# Shaping a nanobody against a Brevundimonas DUF3617 protein

The target, a DUF3617 family protein from an unclassified Brevundimonas, possibly one domain of it: MRFLPLMIAASGALALTACSQADRKDAGEPVEATASESGAPITTADFPSPRAGLWRTTTVRDGGEPEIETRCEGPAKPFETPEAMEGCTDTASRIPGGVRFDRKCMADGKPASLSITMTGDFKTRANMNMDYKATLPNGETVESSERGQSVYLGPCAAGQAPGVVEDGQE

The starting nanobody: EVQLVESGGGLVQPGGSLRLSCAASGGDSNLYPVGWFRQAPGKEREFVAAINSLVGLIAYADSVKGRFTISADNSKNTAYLQMNSLKPEDTAVYYCAKRKSSRRFDWGQGTLVTVSS

A model of the two together, with the target as the first chain:
Amino acid sequence: MRFLPLMIAASGALALTACSQADRKDAGEPVEATASESGAPITTADFPSPRAGLWRTTTVRDGGEPEIETRCEGPAKPFETPEAMEGCTDTASRIPGGVRFDRKCMADGKPASLSITMTGDFKTRANMNMDYKATLPNGETVESSERGQSVYLGPCAAGQAPGVVEDGQE
Amino acid sequence: EVQLVESGGGLVQPGGSLRLSCAASGGDSNLYPVGWFRQAPGKEREFVAAINSLVGLIAYADSVKGRFTISADNSKNTAYLQMNSLKPEDTAVYYCAKRKSSRRFDWGQGTLVTVSS
Repeated sequence: MRFLPLMIAASGALALTACSQADRKDAGEPVEATASESGAPITTADFPSPRAGLWRTTTVRDGGEPEIETRCEGPAKPFETPEAMEGCTDTASRIPGGVRFDRKCMADGKPASLSITMTGDFKTRANMNMDYKATLPNGETVESSERGQSVYLGPCAAGQAPGVVEDGQE
Repeated sequence: EVQLVESGGGLVQPGGSLRLSCAASGGDSNLYPVGWFRQAPGKEREFVAAINSLVGLIAYADSVKGRFTISADNSKNTAYLQMNSLKPEDTAVYYCAKRKSSRRFDWGQGTLVTVSS
């Protein structure tokens, strides 16, 4: 799952590689959903995938400085649904301009939540936002937000492998 | 101030396996989230894998998907990177890291992995 830049990694994960399955465990616990018509919830299988090619993403974490990364995206992959967790309820839904995934958890009376929104056409422009908030066992609250905006730059260079594109220097 | 200590690196032949550990201690030693990065000689440090076990998020670099598995044992404040089907291009110093803020990270000292016949 590349849309989750949990660590120092720059935001490249918000370059909309979110369509890769989480770790590929094949344990396949899909986001719970029903396929009934009009007004029915959707599943993460309905989530968009970025067009193959070169994407430049600008990410802001927690109101910090913008981080810019260019990635060569390979062939479209399904959205990587976060692995199912006991004590959590997952919801996938349509929103204006895109889709939303929500996870809400209660573990030992402590709340945790994750929200991911994906908007845009995923052919020329795409936006991906992530928010999580949790209360730790020691009572402290942690939270983080990521706001990613991506633009398509065209095909990857001939012979370029998928991944972050280096420009020769930071 | 948290301290992160990596272990488990070494020399292994192609196709082999290694399991790296990252133990956290000191101040804010929780591992929500924690990640692994690597740096080969003469190259920039690159992302390998990350986990946020509070909300079940896991991410891998494309180059390691299907071969590497990240996990965490929160009761021990320890994260793991199981590396299977190792290739010579996996040779690097592996660092675990914890984001403290948008710009600040705590890093371990690194553990060397060499994949060579």

The nanobody initially sits against target strands bearing hydrophobic Leu114, Tyr132, Ala134 and Leu136, with charged Arg61, Arg103 and Glu140 also at the site. Target loops contribute Met7, Glu65 and Pro82. Numbering is sequential along each chain, without an antibody scheme, and mutations always belong to the binder. None of these nanobodies has been made or assayed, so all structures and outcomes are computed.

## Across the CDR loops

What happens when Y32W, I51Y, A59T and S102T arrive together? Binder Tyr32 rests on target Leu136, Ser102 skims target Arg61, Gly64 and Glu67, and the other two have no steady partner. The step is expected to reduce affinity. In a shifted pose, binder Trp32 also reaches target Pro137, while Thr102 meets target Asp62 and hydrogen-bonds to the Glu143 backbone. These added contacts leave the loss unexplained.

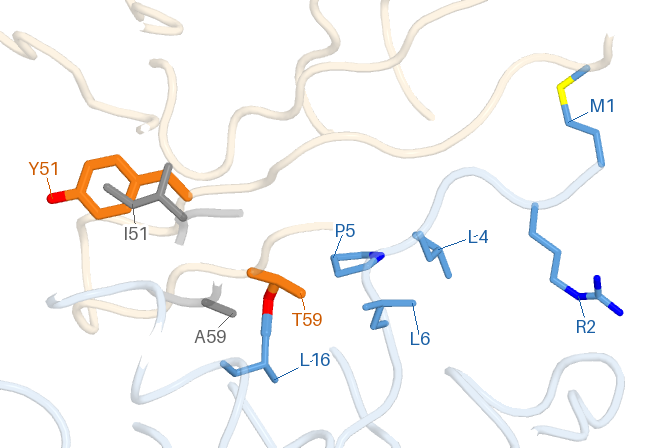
A59T and I51Y near target Leu4, Pro5 and Leu6, with old side chains gray, new ones orange and target residues blue. The close-ups each come from a single predicted structure, whose polar contacts are dashed; the description keeps to bonds found in a majority of the models.

How do V34W, A50L, R103N and F105V fare? Binder Val34 and Ala50 brush target Met7, binder Arg103 forms a salt bridge with target Glu65, and Phe105 has no stable contact. Affinity is expected to fall sharply, and no reliable pose emerges. Crowding near target Met7 is one possible cause.

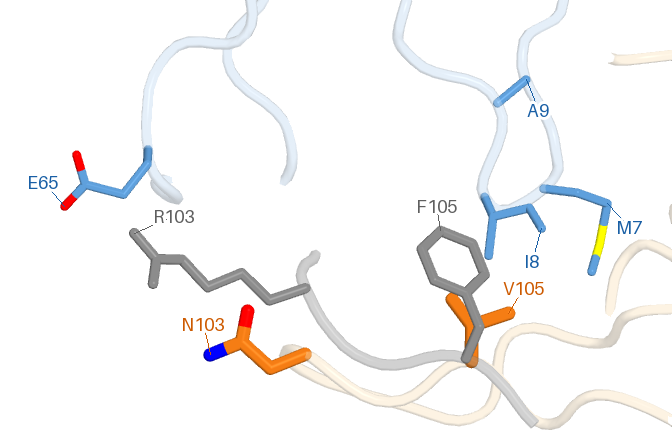
R103N and F105V, overlaid on the earlier pose, near target Met7, Ile8 and Glu65.

What about S53D, V55S, L57I and R99F? Binder Ser53 grazes target Met85, and Arg99 lies near the like-charged target Arg61. Binder Val55 covers target Leu114 and Tyr132 and makes a backbone hydrogen bond to target Arg103, while Leu57 contacts target Pro82 and Leu114. A large reduction in affinity is expected, with the placement uncertain. Serine may cover that hydrophobic patch poorly, though no mutation is isolated.

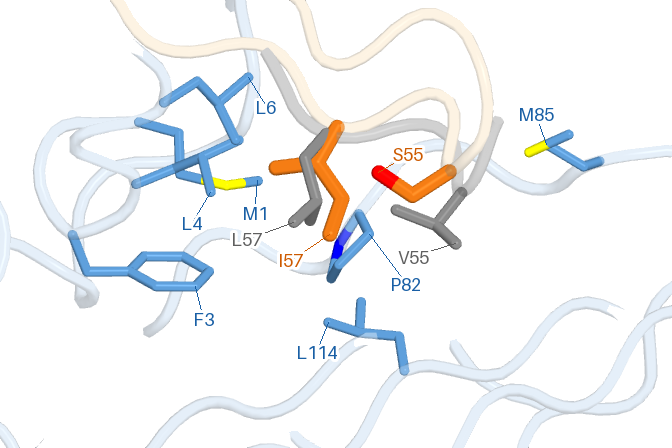
L57I and V55S, overlaid on the earlier pose, near target Pro82, Met85 and Leu114.

Where do N30L, I51V, G56Q and R99Y lead? Binder Asn30 skims target Leu136, Gly56 skims target Pro82, Glu83, Met85 and Arg103, Ile51 lacks a partner, and Arg99 neighbors target Arg61. This set is expected to reduce affinity greatly. It removes a like-charge pairing, but without a trustworthy pose the cause stays open.

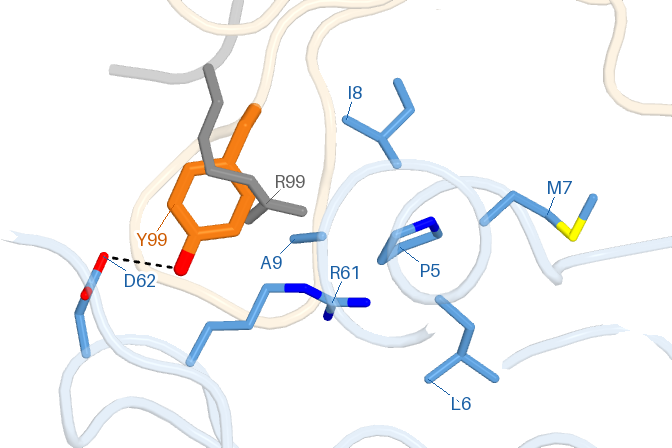
R99Y near target Met7, Arg61 and Asp62.

Does the site suit L54Y, V55Y, S102R and R103L? Binder Leu54 lies on target Ala134 and Leu136, Val55 on target Leu114 and Tyr132, Ser102 loosely by target Arg61, and binder Arg103 against target Glu65. Expected affinity drops steeply, and the binder cannot be placed with confidence. Two adjacent tyrosines may be too bulky here.

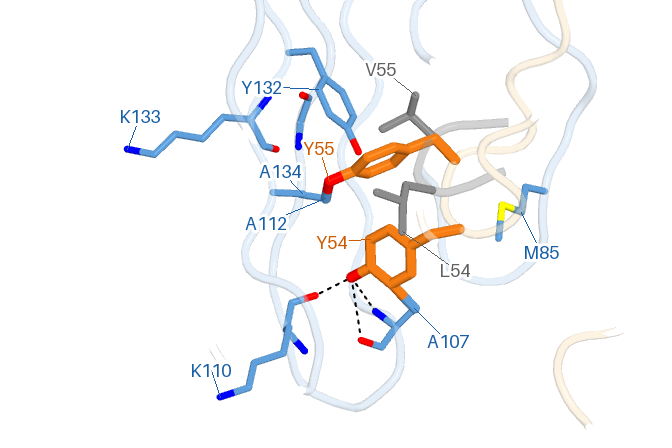
V55Y and L54Y near target Ala112, Tyr132 and Ala134.

## CDR2 and its neighbors

What follows from G56R with S102N? Both original residues touch only lightly, Gly56 around target Met85 and Ser102 around target Arg61. The pair is expected to reduce affinity. The pose moves, with binder Arg56 against target Met85 and Cys88, Asn102 against target Arg61, and Leu54 against target Tyr132. Binder Arg56 also makes a backbone hydrogen bond to target Arg103, perhaps bringing two positive charges too close.

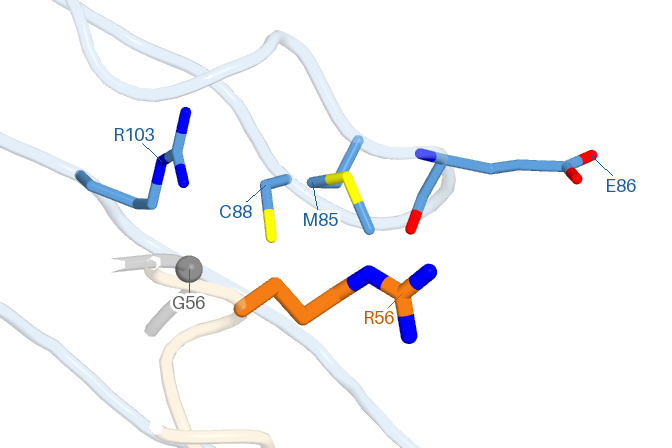
G56R near target Met85, Cys88 and Arg103.

And S102N alone, replacing the serine that grazes target Arg61, Gly64 and Glu67? Affinity is expected to stay about the same, so the starting design remains the current lead. The asparagine finds no steady partner, and its neutrality points to G56R as the previous step's liability in that setting.

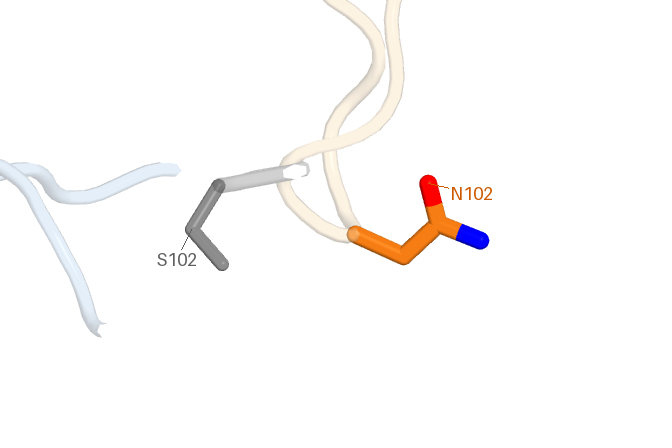
S102N, with the old binder overlaid on the new pose and no target residue near enough to draw.

How does the interface respond to L57Q and A59S? Binder Leu57 leans on target Pro82 and Leu114, while Ala59 has no lasting contact. The expected result is reduced affinity. After a shift, binder Gln57 touches target Ile8 and Leu114, Ser59 brushes target Ala9 and Ala10, and Val55 gains target Ala112. A polar amide plausibly suits these greasy neighbors less than leucine does.

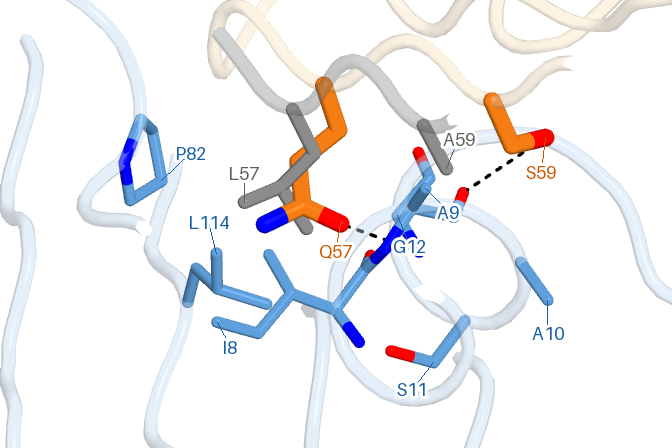
L57Q and A59S near target Ile8, Ala9, Pro82 and Leu114.

What do S53M and L57D bring? Binder Ser53 just reaches target Met85, and Leu57 sits on target Pro82 and Leu114. They are expected to reduce affinity severely, leaving no dependable pose. Burying a carboxylate against hydrocarbon is costly, which may contribute.

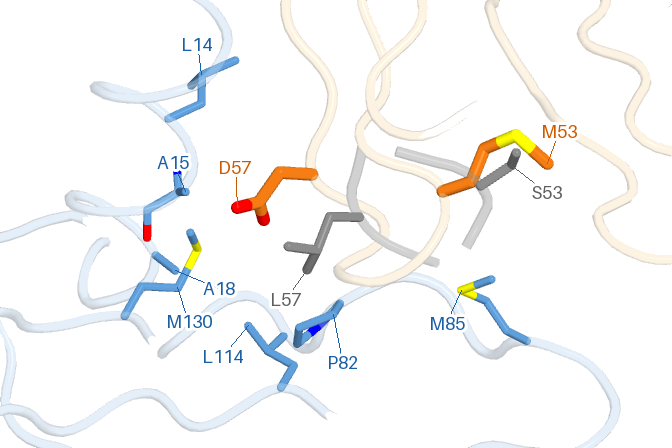
L57D and S53M near target Pro82, Met85 and Leu114.

What if Y32H and N52K join G56R and S102N? Binder Tyr32 contacts target Leu136, and the other three lightly touch the target: Asn52 at Tyr132, Gly56 around Glu83 and Met85, and Ser102 around Arg61. The combination is expected to enhance affinity, and all four mutations enter the current lead.

In the shifted pose, binder His32 keeps target Leu136, Lys52 lies on target Tyr132, and Asn102 stays free. Binder Arg56 now meets target Glu83 and Met85 and hydrogen-bonds to the Ala84 backbone. Binder Val55 adds target Ala112 and Ser113, and binder Asp62 hydrogen-bonds to the backbone of target Val164. Y32H, N52K or both apparently let the arginine settle by an acidic partner.

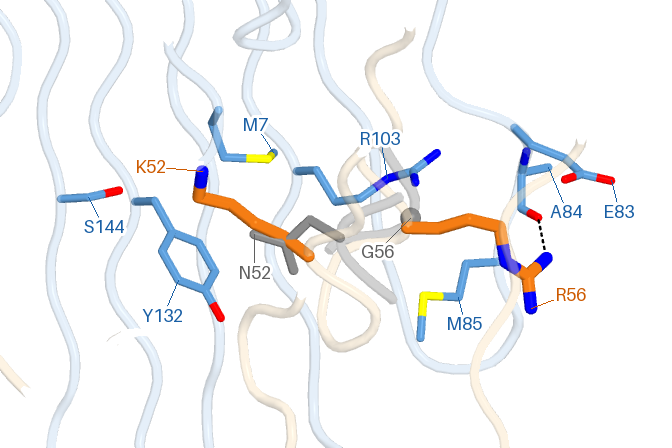
G56R and N52K near target Glu83, Ala84, Met85 and Tyr132.

What comes of K52Y and I58F, where binder Lys52 rests on target Tyr132 and Ile58 has no steady partner? Little change in affinity is expected, and neither is kept. The pose shifts and binder Ala50 loses target Met7, while Phe58 grazes target Ala13 and Leu14. Binder Tyr52 retains target Tyr132, suggesting that a ring can replace lysine's long hydrocarbon stem.

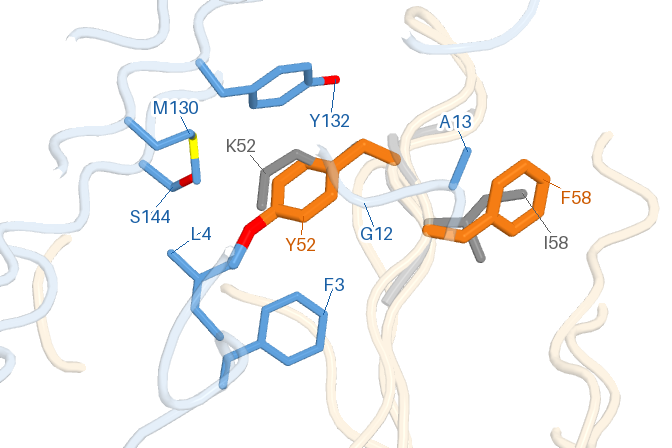
K52Y and I58F near target Ala13, Met130 and Tyr132.

## CDR1 and the surrounding surface

How do N30D and L54F play out? Binder Asn30 skims target Leu136 and Glu140, while Leu54 loosely touches target Tyr132, Ala134, Leu136 and their neighbors. They are expected to reduce affinity substantially. Binder Phe54 presses on target Ala134 and Leu136, but Asp30 has no partner and the pose shifts. Binder His32, Ala50 and Asp62 lose their holds on target Leu136, Met7 and Val164, respectively. The ring may displace the binder, or target Glu140 may repel the new acid.

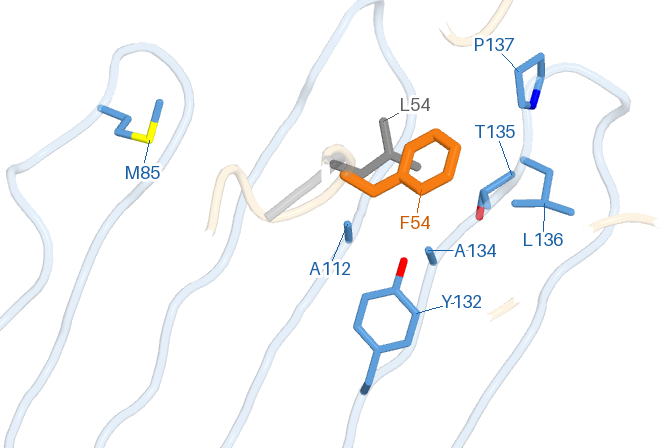
L54F near target Tyr132, Ala134 and Leu136.

What about N30Y with S101G? Binder Asn30 again only brushes target Leu136 and Glu140, and Ser101 has no stable contact. Enhanced affinity is expected, and both join the current lead. Binder Tyr30 lies on target Leu136 and Pro137, and His32 gains packing and a hydrogen bond with target Tyr132. Binder Asp28 trades its proximity to target Glu140 for a backbone hydrogen bond with target Asn138. Aromatic cover of a nonpolar edge is a plausible reason, although the contact-free Gly101 could also matter.

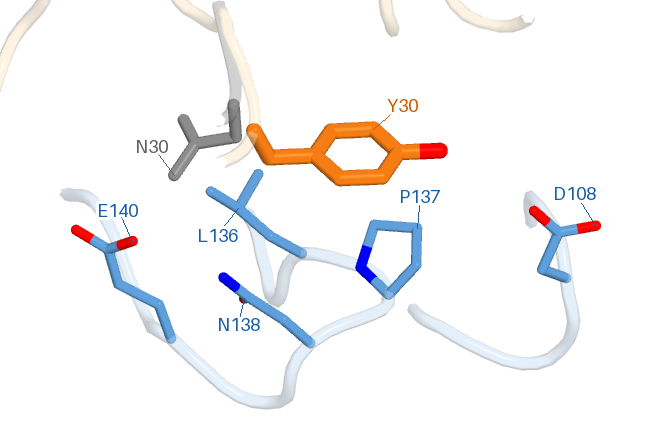
N30Y near target Leu136, Pro137 and Asn138.

What effect do K52Q and R103F have? Binder Lys52 now contacts target Ile8 and Tyr132 and hydrogen-bonds to the Ile8 backbone. Binder Arg103 touches target Asp62 and hydrogen-bonds to its backbone. Affinity is expected to be much lower, with no credible pose. Glutamine may cover target Tyr132 less well than lysine or tyrosine, but the two effects cannot be separated.

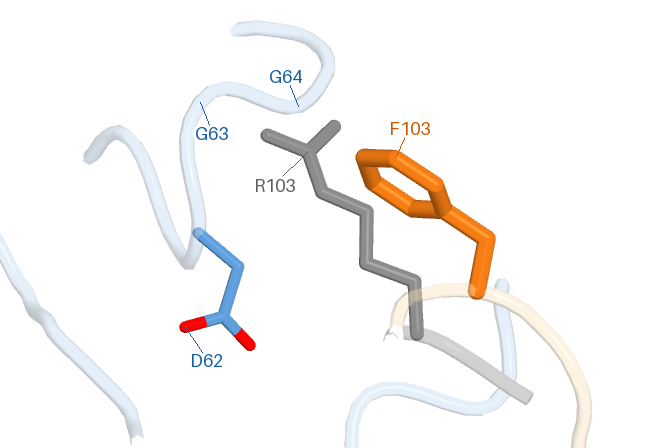
R103F, overlaid on the earlier pose, near target Asp62, Gly63 and Gly64.

How does the site take V55F, L57A, R103K and F105W? Binder Val55 sits on target Ala112, Leu114 and Tyr132, Leu57 on target Leu114, Arg103 on target Asp62, and Phe105 on target Pro5, Leu6 and Met7. A major loss of affinity is expected, and the pose is unresolved. Phenylalanine may overfill valine's space while alanine leaves a gap.

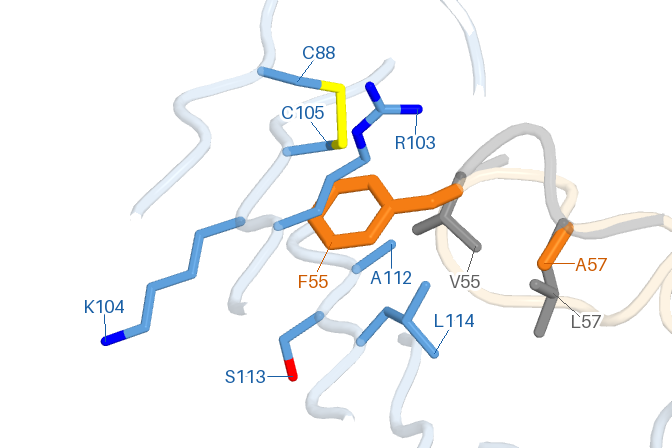
V55F and L57A, overlaid on the earlier pose, near target Arg103, Ala112 and Leu114.

What does P33N do by itself, given that binder Pro33 only grazes target Met7 and Val142? It is expected to enhance affinity and is carried into the current lead. Asn33 has no steady contact, but the pose shifts so that binder His32 reaches target Val142 and Phe47 reaches target Leu6. Binder Phe37 loses target Pro5, Ala59 loses target Ala10, and Asp28 leaves target Asn138 for the vicinity of Glu140. The benefit seems indirect, perhaps because removing proline frees the loop's backbone.

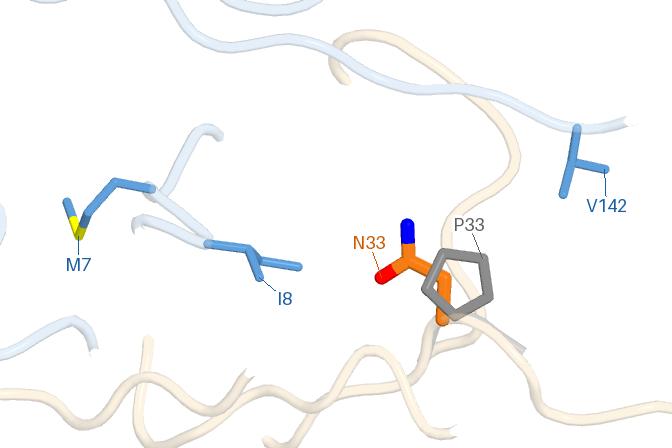
P33N near target Met7, Ile8 and Val142.

Now that binder Arg103 forms a salt bridge with target Glu67, what does R103L do? Expected affinity is essentially unchanged, so the arginine stays. Binder Leu103 rests on target Asp62, and Lys65 gains a salt bridge with target Glu80. The original bridge therefore looks replaceable.

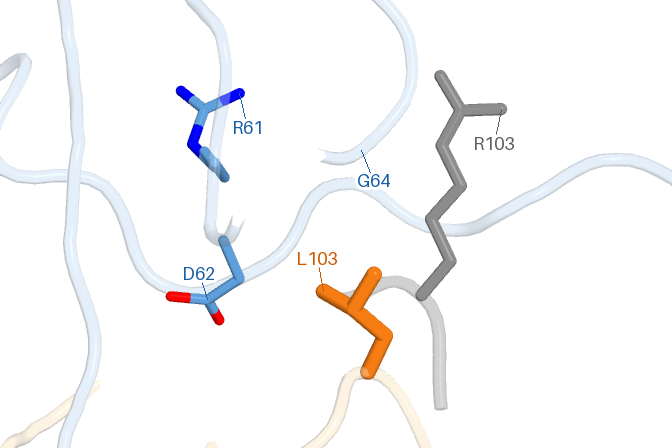
R103L, with the old binder overlaid on the new pose, near target Arg61, Asp62 and Gly64.

## The whole interface

The best design carries N30Y, Y32H, P33N, N52K, G56R, S101G and S102N. It has a confidently modelled interface and is expected to bind far more strongly than the start.

Its sequence: EVQLVESGGGLVQPGGSLRLSCAASGGDSYLHNVGWFRQAPGKEREFVAAIKSLVRLIAYADSVKGRFTISADNSKNTAYLQMNSLKPEDTAVYYCAKRKGNRRFDWGQGTLVTVSS

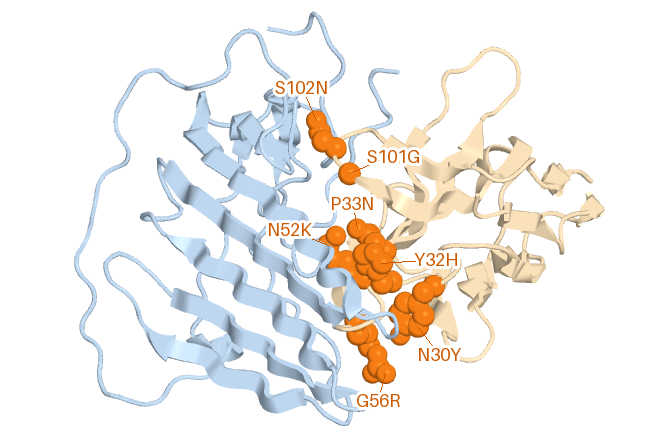
The final complex, with the target pale blue, the binder pale orange and side chains that differ from the start as orange spheres.

The predictions favor compact hydrophobic residues in CDR2, with binder Val55 over target Ala112, Leu114 and Tyr132, and Leu57 against target Ile8, Leu114 and Met130. Binder position 52 appears to suit a long or aromatic side chain on target Tyr132. Binder Arg56 fits when it can pair with target Glu83, as it does in designs carrying His32 and Lys52.

In CDR1, they favor rings, with binder Tyr30 on target Leu136 and Pro137 and His32 on target Tyr132, Leu136 and Val142, followed by asparagine in place of proline. Binder positions 102 and 103 each tolerate a substitution. The models discourage aromatics at binder 54 or 55, polar residues at 55 or 57, and an acid at 30, though each warning rests on mutations made in combination.